# Fitting a nanobody to a strand edge and its neighbouring helices

An exposed β-strand offers backbone hydrogen bonds that almost any sequence could make, so a binder has to get its specificity from the side chains around them. This site on the antibiotic biosynthesis monooxygenase from Geothrix combines such a strand with a helical surface, and both mix hydrophobic residues with charged ones. The problem is to cover the greasy parts while leaving each charge with either a partner or access to water.

Target sequence: MRPSPKSSVKVMSALLTARPEKQEEFLQTLQSLKHDIQQQSGCLECTIGQEASGGPEFFIFVVWKDLAHLEAHLDSEAFRILLGATSVLTAPAGFRFIAADSAFSPQGFLGRNRRAVS

Starting nanobody: QVQLVESVGGLVQPGDSLRLSCAASGPGSSIYAMAWFRQVPGKEREFVSHIRSDGSTKYADSVEGRFTISRDSAKRTVYLQMNTLAPEDTAAYYCAAIGPILLNYDESIFKISWGQGTLVTVSS

Folding the sequences together gives this model.
């Protein structure tokens, strides 16, 4: 589903660096949270990733239908578990919250016809 | 970066009360939420309670009705009143602050800052 400009999706993302001795525990926690988050109402996308070499850097990226669904997630048990898990990070976790508009097309940056998609 | 200092915990008996405080200092224009978590050695840190900037509160099921979170008028110190303490409440208690560091446009970054923790022991 593509949101209208008035109902722009809300993105939550974070780059999370676990202490090396805790990285397997942290990965298992993120995998469990992905399943829980994907089932929450309004979740359009939930992706976790790990640095390609298998190092301690992890990425989480969640797209919510609108602000109300993001706010409901921030009140959820899944988010509270994620917060508690940040205790094993090497630095304070930063969660980036972005309003995203589906009208933007990256094709305009690649030298092709510059029309907005959707 | 926000710095958090918890009050000293304590050794108490079952049924006792104890009040923890946590003061936030350092740069940061606002704090979205302040929270208490606790951790028993060998287990993951678990949520206890939070209070948001609008005053709304939430509690873990295991403490609801016994614990009360509150804050001062400047919204930079949070308190946890712990009543009817039981041995199961024995843990290191950590204060957390969730707040924006930057941004005046359609983007926000919320950082989680943790205190060093304070031990509460309820004798068995």

Numbering runs sequentially along each chain and follows no antibody scheme. Nothing here has been assayed: the structures and all effects on binding are model predictions.

In the starting design, CDR3 lies alongside the target strand. Binder D106, S108, F110 and I112 make backbone hydrogen bonds to target A99, F97, F95 and A93 respectively, and binder E107 forms a salt bridge with target R96. The nanobody's framework residues F37, R45, F47 and W114 cover the helical surface from target R80 to S87. From CDR2, R52 reaches target L74 and D75.

Each trial edits the best design so far, called the reference, and is judged against it.

## CDR3 along the target strand

Trial 1 changes D to Y at position 106 of the binder, and predicted binding is much stronger. The aspartate's backbone hydrogen bond to target A99 is lost, and the tyrosine only grazes target F97, I98 and A99. Elsewhere, binder K58, K111 and W114 gain contact with target R80, P92 and S87 respectively, while binder R52 loses its hydrogen bond to target L74.

The tyrosine's own contacts hardly explain so large a gain. One possibility is that it helps to remove a negative charge from a spot near hydrophobic residues and target D101. Y106 is carried forward.

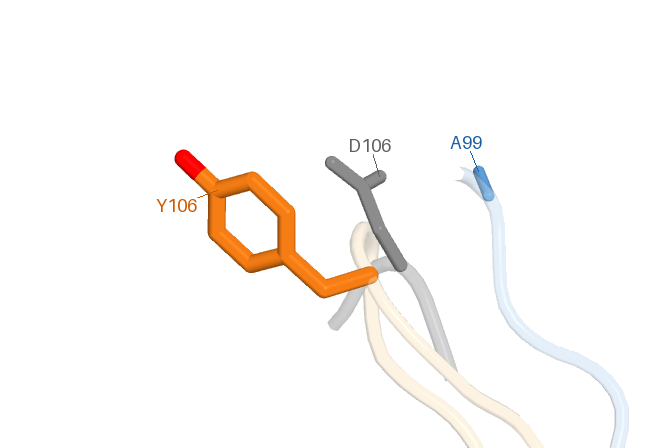
D to Y at position 106 beside target A99, with the old side chain in gray, the new one in orange and the target in blue. Dashes in these pictures mark polar contacts in a single prediction; some don't hold up in repeat predictions, and the text doesn't count them.

Trial 2, K to Q at position 111, gives stronger predicted binding. Both side chains rest against target P92. Binder I109 gains contact with target G94, and binder K58 stops leaning on target R80. Easing that contact between positive charges may help, though nothing at position 111 itself accounts for the result. Q111 joins the reference.

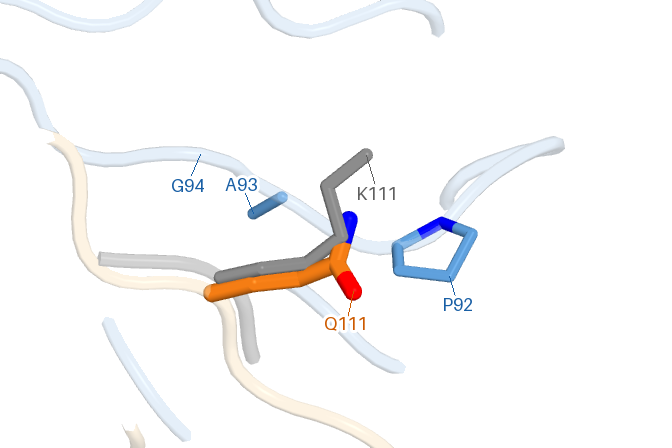
K to Q at position 111, with target P92, A93 and G94.

In trial 3 the edit is S to A at position 108, and predicted binding is about the same. Alanine keeps the hydrogen bond to target F97, which uses only backbone atoms. The serine hydroxyl therefore seems to add little, and the reference stays as it is.

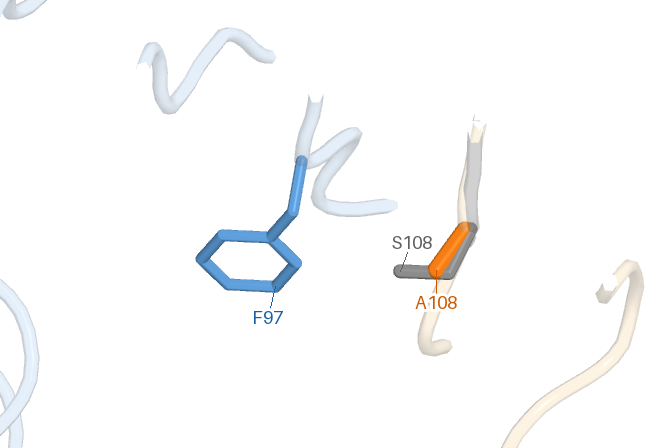
S to A at position 108, opposite target F97.

Trial 4 combines E to D at position 107, I to L at position 109 and F to Y at position 110. Predicted binding is weaker, so the edits are dropped. Binder D107 keeps the salt bridge to target R96 and adds contact with target I98. Binder L109 still touches target G94 and R96 and now meets F95, while binder Y110 holds the same backbone bond to target F95 and lies against F97.

These contacts do not explain the loss. A shorter acid, different branching or a hydroxyl in hydrophobic surroundings could each carry a cost, but the trial cannot separate them.

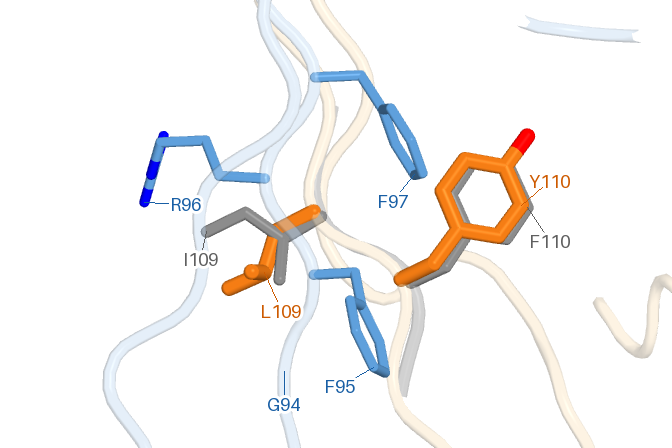
F to Y at position 110 and I to L at position 109, along target G94 to F97.

Trial 5 combines P to V at position 100, S to M at position 108 and Q back to K at position 111. Predicted binding comes out stronger. Neither residue at position 100 has a lasting contact with the target, and the restored lysine only brushes target P92, A93 and G94. Binder M108 keeps the backbone bond to target F97 and now also nestles against that residue, as suits a flexible, sulfur-containing side chain beside an aromatic ring.

The hydrogen bonds from binder R52 to target L74 and from binder position 106 to target A99 return, and the binder's own I98 meets target L83. Methionine is a plausible contributor, but replacing proline could also let the loop settle differently, so no single edit gets the credit. All three enter the reference.

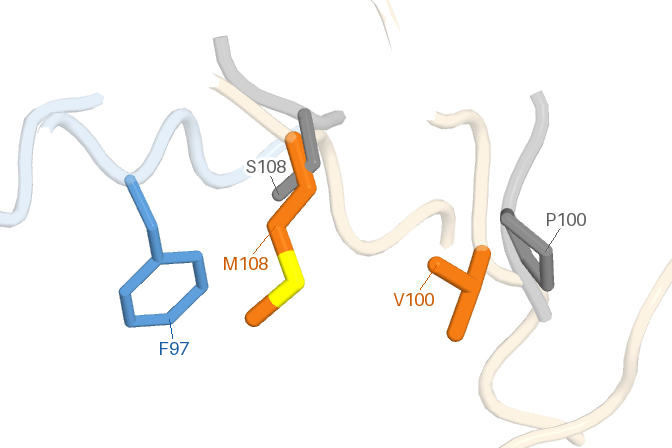
S to M at position 108 and P to V at position 100, with target F97.

## CDR1 and CDR2 at target L74 and D75

Trial 6 changes Y to K at position 32, which makes predicted binding weaker. The tyrosine lightly touches target L74, whereas lysine finds no stable contact, and binder R52 loses its hydrogen bond to the L74 backbone. The ring may help organize this corner of the binder more than its faint contact suggests. The reference keeps Y32.

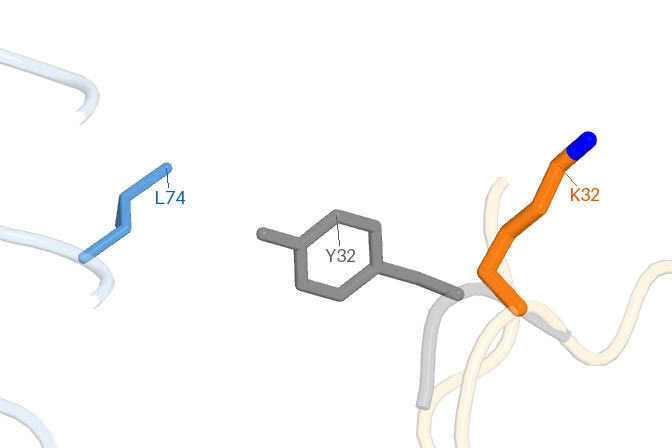
Y to K at position 32, near target L74.

With Y to R at position 32 in trial 7, predicted binding is also weaker. Arginine likewise fails to engage the target. Binder I98 loses contact with target L83, although binder Y106 gains contact with target A99. The hydrogen bond from binder R52 survives this time, so its loss cannot explain both results, and the missing ring is a likelier common cause. The edit is discarded.

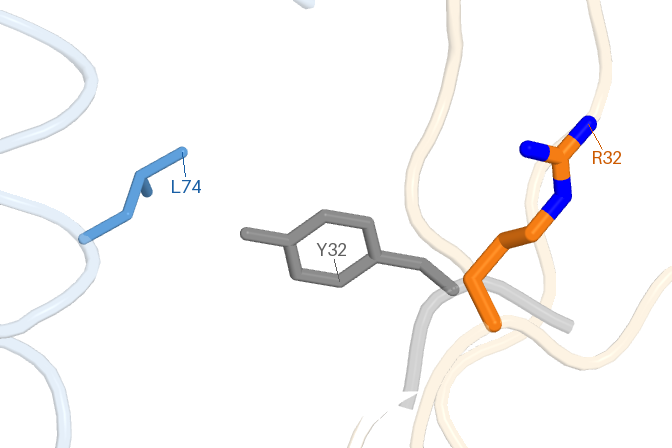
Y to R at position 32, near target L74.

Trial 8 is R to G at position 52, and predicted binding becomes much weaker. Arginine's long, positively charged side chain both hydrogen-bonds to the backbone of target L74 and forms a salt bridge with target D75. Glycine has no side chain and loses both interactions, which probably explains the drop. Added contact between binder Y106 and target A99 does not compensate, and R52 stays.

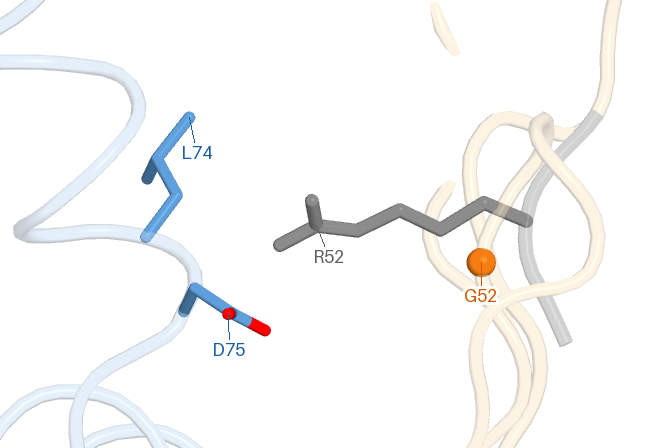
R to G at position 52, with target L74 and D75.

## The ends of the paired strand and the surrounding loops

Trial 9 changes Y to I at position 106 and leaves predicted binding essentially unchanged. Isoleucine keeps the backbone bond to target A99 and also sits against that residue. An aromatic ring appears unnecessary here, which fits the idea that trial 1 gains by trading a charge for a bulky neutral side chain. The reference retains Y106.

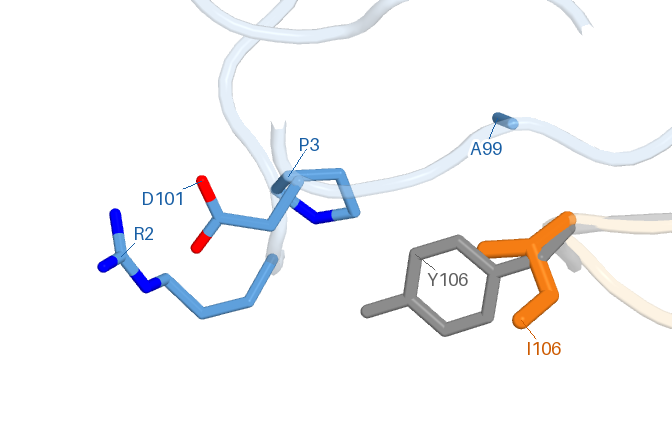
Y to I at position 106, among target R2, P3, A99 and D101.

Trial 10 brings together Y to P at position 32, R to H at position 52 and E to D at position 107. Predicted binding is much weaker, and none of the edits is kept. The variant cannot be placed reliably on the target, so its contacts are unknown. In the reference, these positions meet target L74, D75, R96 and I98. Histidine is shorter than arginine and mostly neutral, which makes position 52 a suspect after trial 8, but the other edits may share the blame.

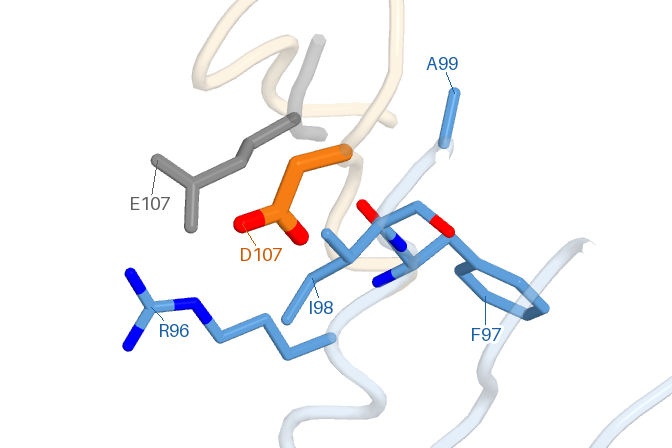
E to D at position 107 beside target R96 to A99, with the variant laid onto the reference's pose.

For trial 11, I to V at position 112, predicted binding holds about level. Valine preserves the contacts with target L83, A93 and F95, along with the backbone bond to A93. This hydrophobic patch between helix and strand seems to accept either β-branched side chain. I112 remains in the reference.

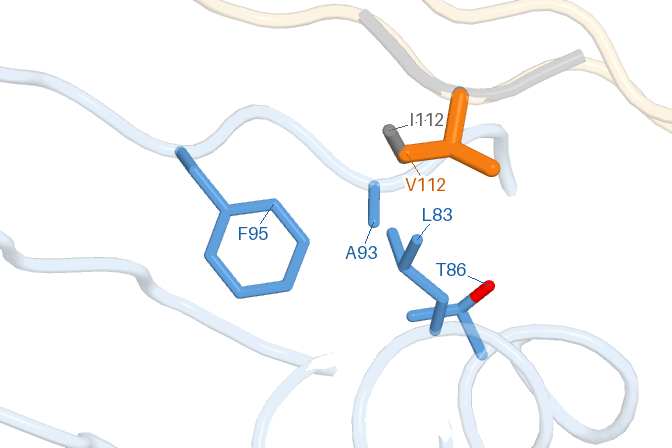
I to V at position 112, with target L83, T86, A93 and F95.

Trial 12 changes Y to N at position 32, and the result is weaker predicted binding. The light touch on target L74 disappears, as do the hydrogen bond from binder R52 to L74 and the contact between binder I98 and target L83. Asparagine is neutral, so added positive charge cannot be the whole problem at this position. A supporting role for tyrosine fits all three single edits, and Y32 stays.

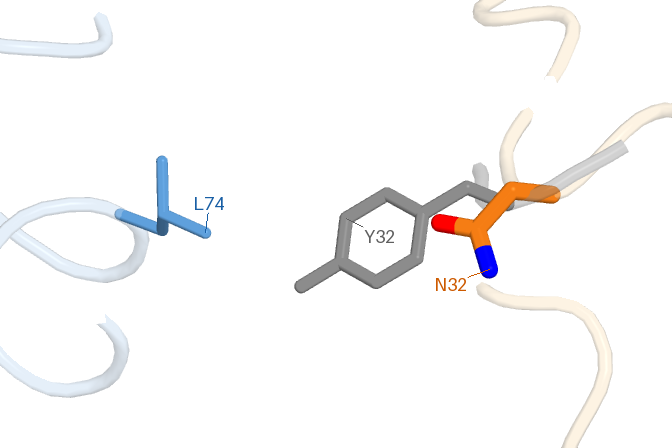
Y to N at position 32, near target L74.

Trial 13, L to N at position 103, yields weaker predicted binding. Leucine only skims target R96, and asparagine makes no persistent contact. Binder E107 also loses its contact with target I98. The leucine may help shape CDR3 in a way that a small polar side chain cannot, and the reference keeps it.

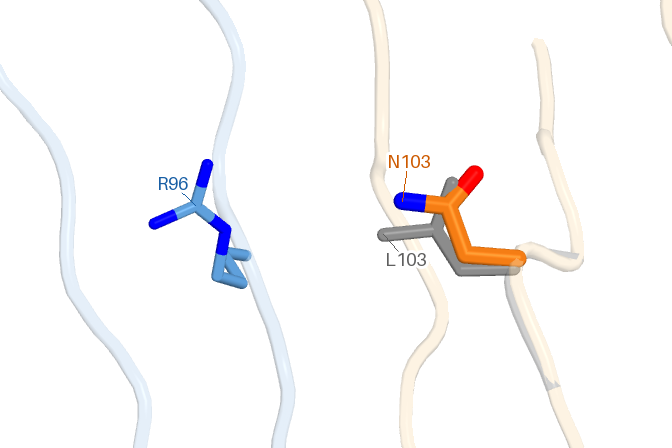
L to N at position 103, near target R96.

Trial 14 combines Y to H at position 105, Y to T at position 106 and K to F at position 111. Predicted binding is much weaker, and the nanobody sits differently on the target. Position 105 has no settled contact before or after. Binder T106 meets target E51 in place of the backbone bond to A99, and binder F111 loses the lysine's light contact with target P92 to G94. The strand pairing seems disturbed, though no one edit can be blamed, and all three are dropped.

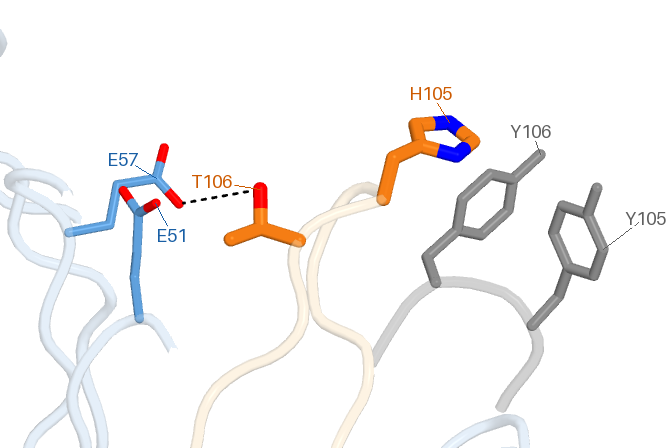
Y to T at position 106 and Y to H at position 105 near target E51 and E57, with the reference binder laid onto the new pose.

Trial 15 changes R to F at position 52 and gives much weaker predicted binding. Phenylalanine merely grazes target D75 and can supply neither the salt bridge nor the hydrogen bond to target L74. Binder Y106 again gains contact with target A99 without making up the loss. Taken with trial 8, this suggests that the position needs arginine's charge and hydrogen-bond donors, and that bulk is no substitute. The reference is unchanged.

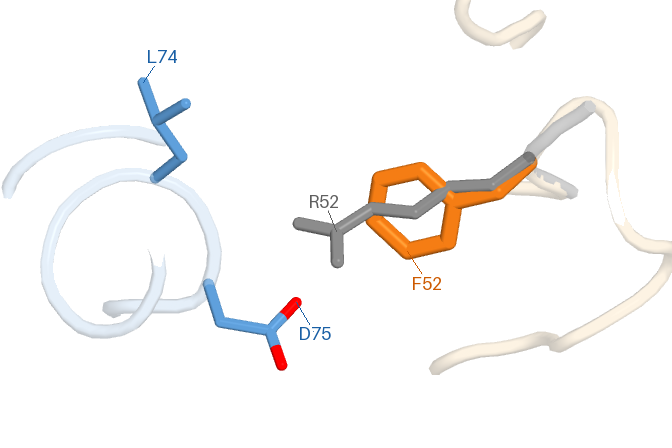
R to F at position 52, with target L74 and D75.

## The whole interface

The best design overall comes from trial 5, with much stronger predicted binding than the start and a confidently modelled interface. Its net edits are P to V at position 100, D to Y at position 106 and S to M at position 108.

Final nanobody: QVQLVESVGGLVQPGDSLRLSCAASGPGSSIYAMAWFRQVPGKEREFVSHIRSDGSTKYADSVEGRFTISRDSAKRTVYLQMNTLAPEDTAAYYCAAIGVILLNYYEMIFKISWGQGTLVTVSS

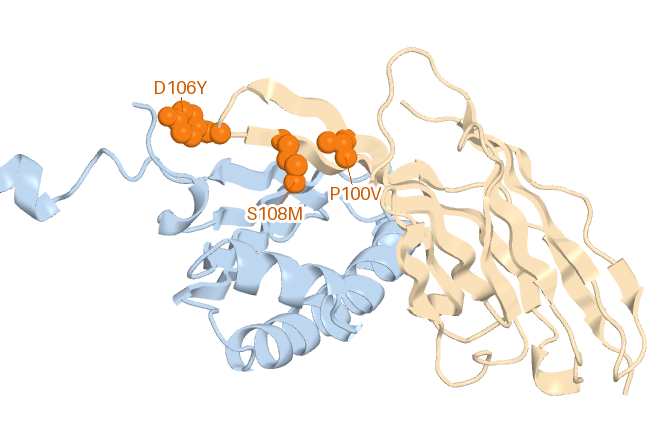
The final complex, with the target in pale blue, the binder in pale orange and the side chains that differ from the start as orange spheres.

The predictions favor a CDR3 that pairs its backbone with target A93 to A99 through binder positions 106, 108, 110 and 112, and carries largely hydrophobic side chains there. That means Y or I at 106, F at 110 against target L74 and F97, and I or V at 112. M108 against target F97 fits the pattern, although it is supported only as part of a combined edit. Between these positions, binder E107 pairs with the charge of target R96, and binder I109 lies against the same residue.

On the helical side, the predictions strongly favor arginine at binder position 52 for target L74 and D75. Binder F37, R45, F47 and W114 cover target R80 to S87, but no trial edits them. The like-charge pairs of binder E44 with target E25 and binder K58 with target R80 are also untested.

The modelled results argue against aspartate at binder position 106, against giving up R52, and against assuming that several conservative swaps along the strand are harmless together. They also favor keeping binder Y32 and L103: both make only faint contact with the target, yet every replacement tried gives weaker predicted binding.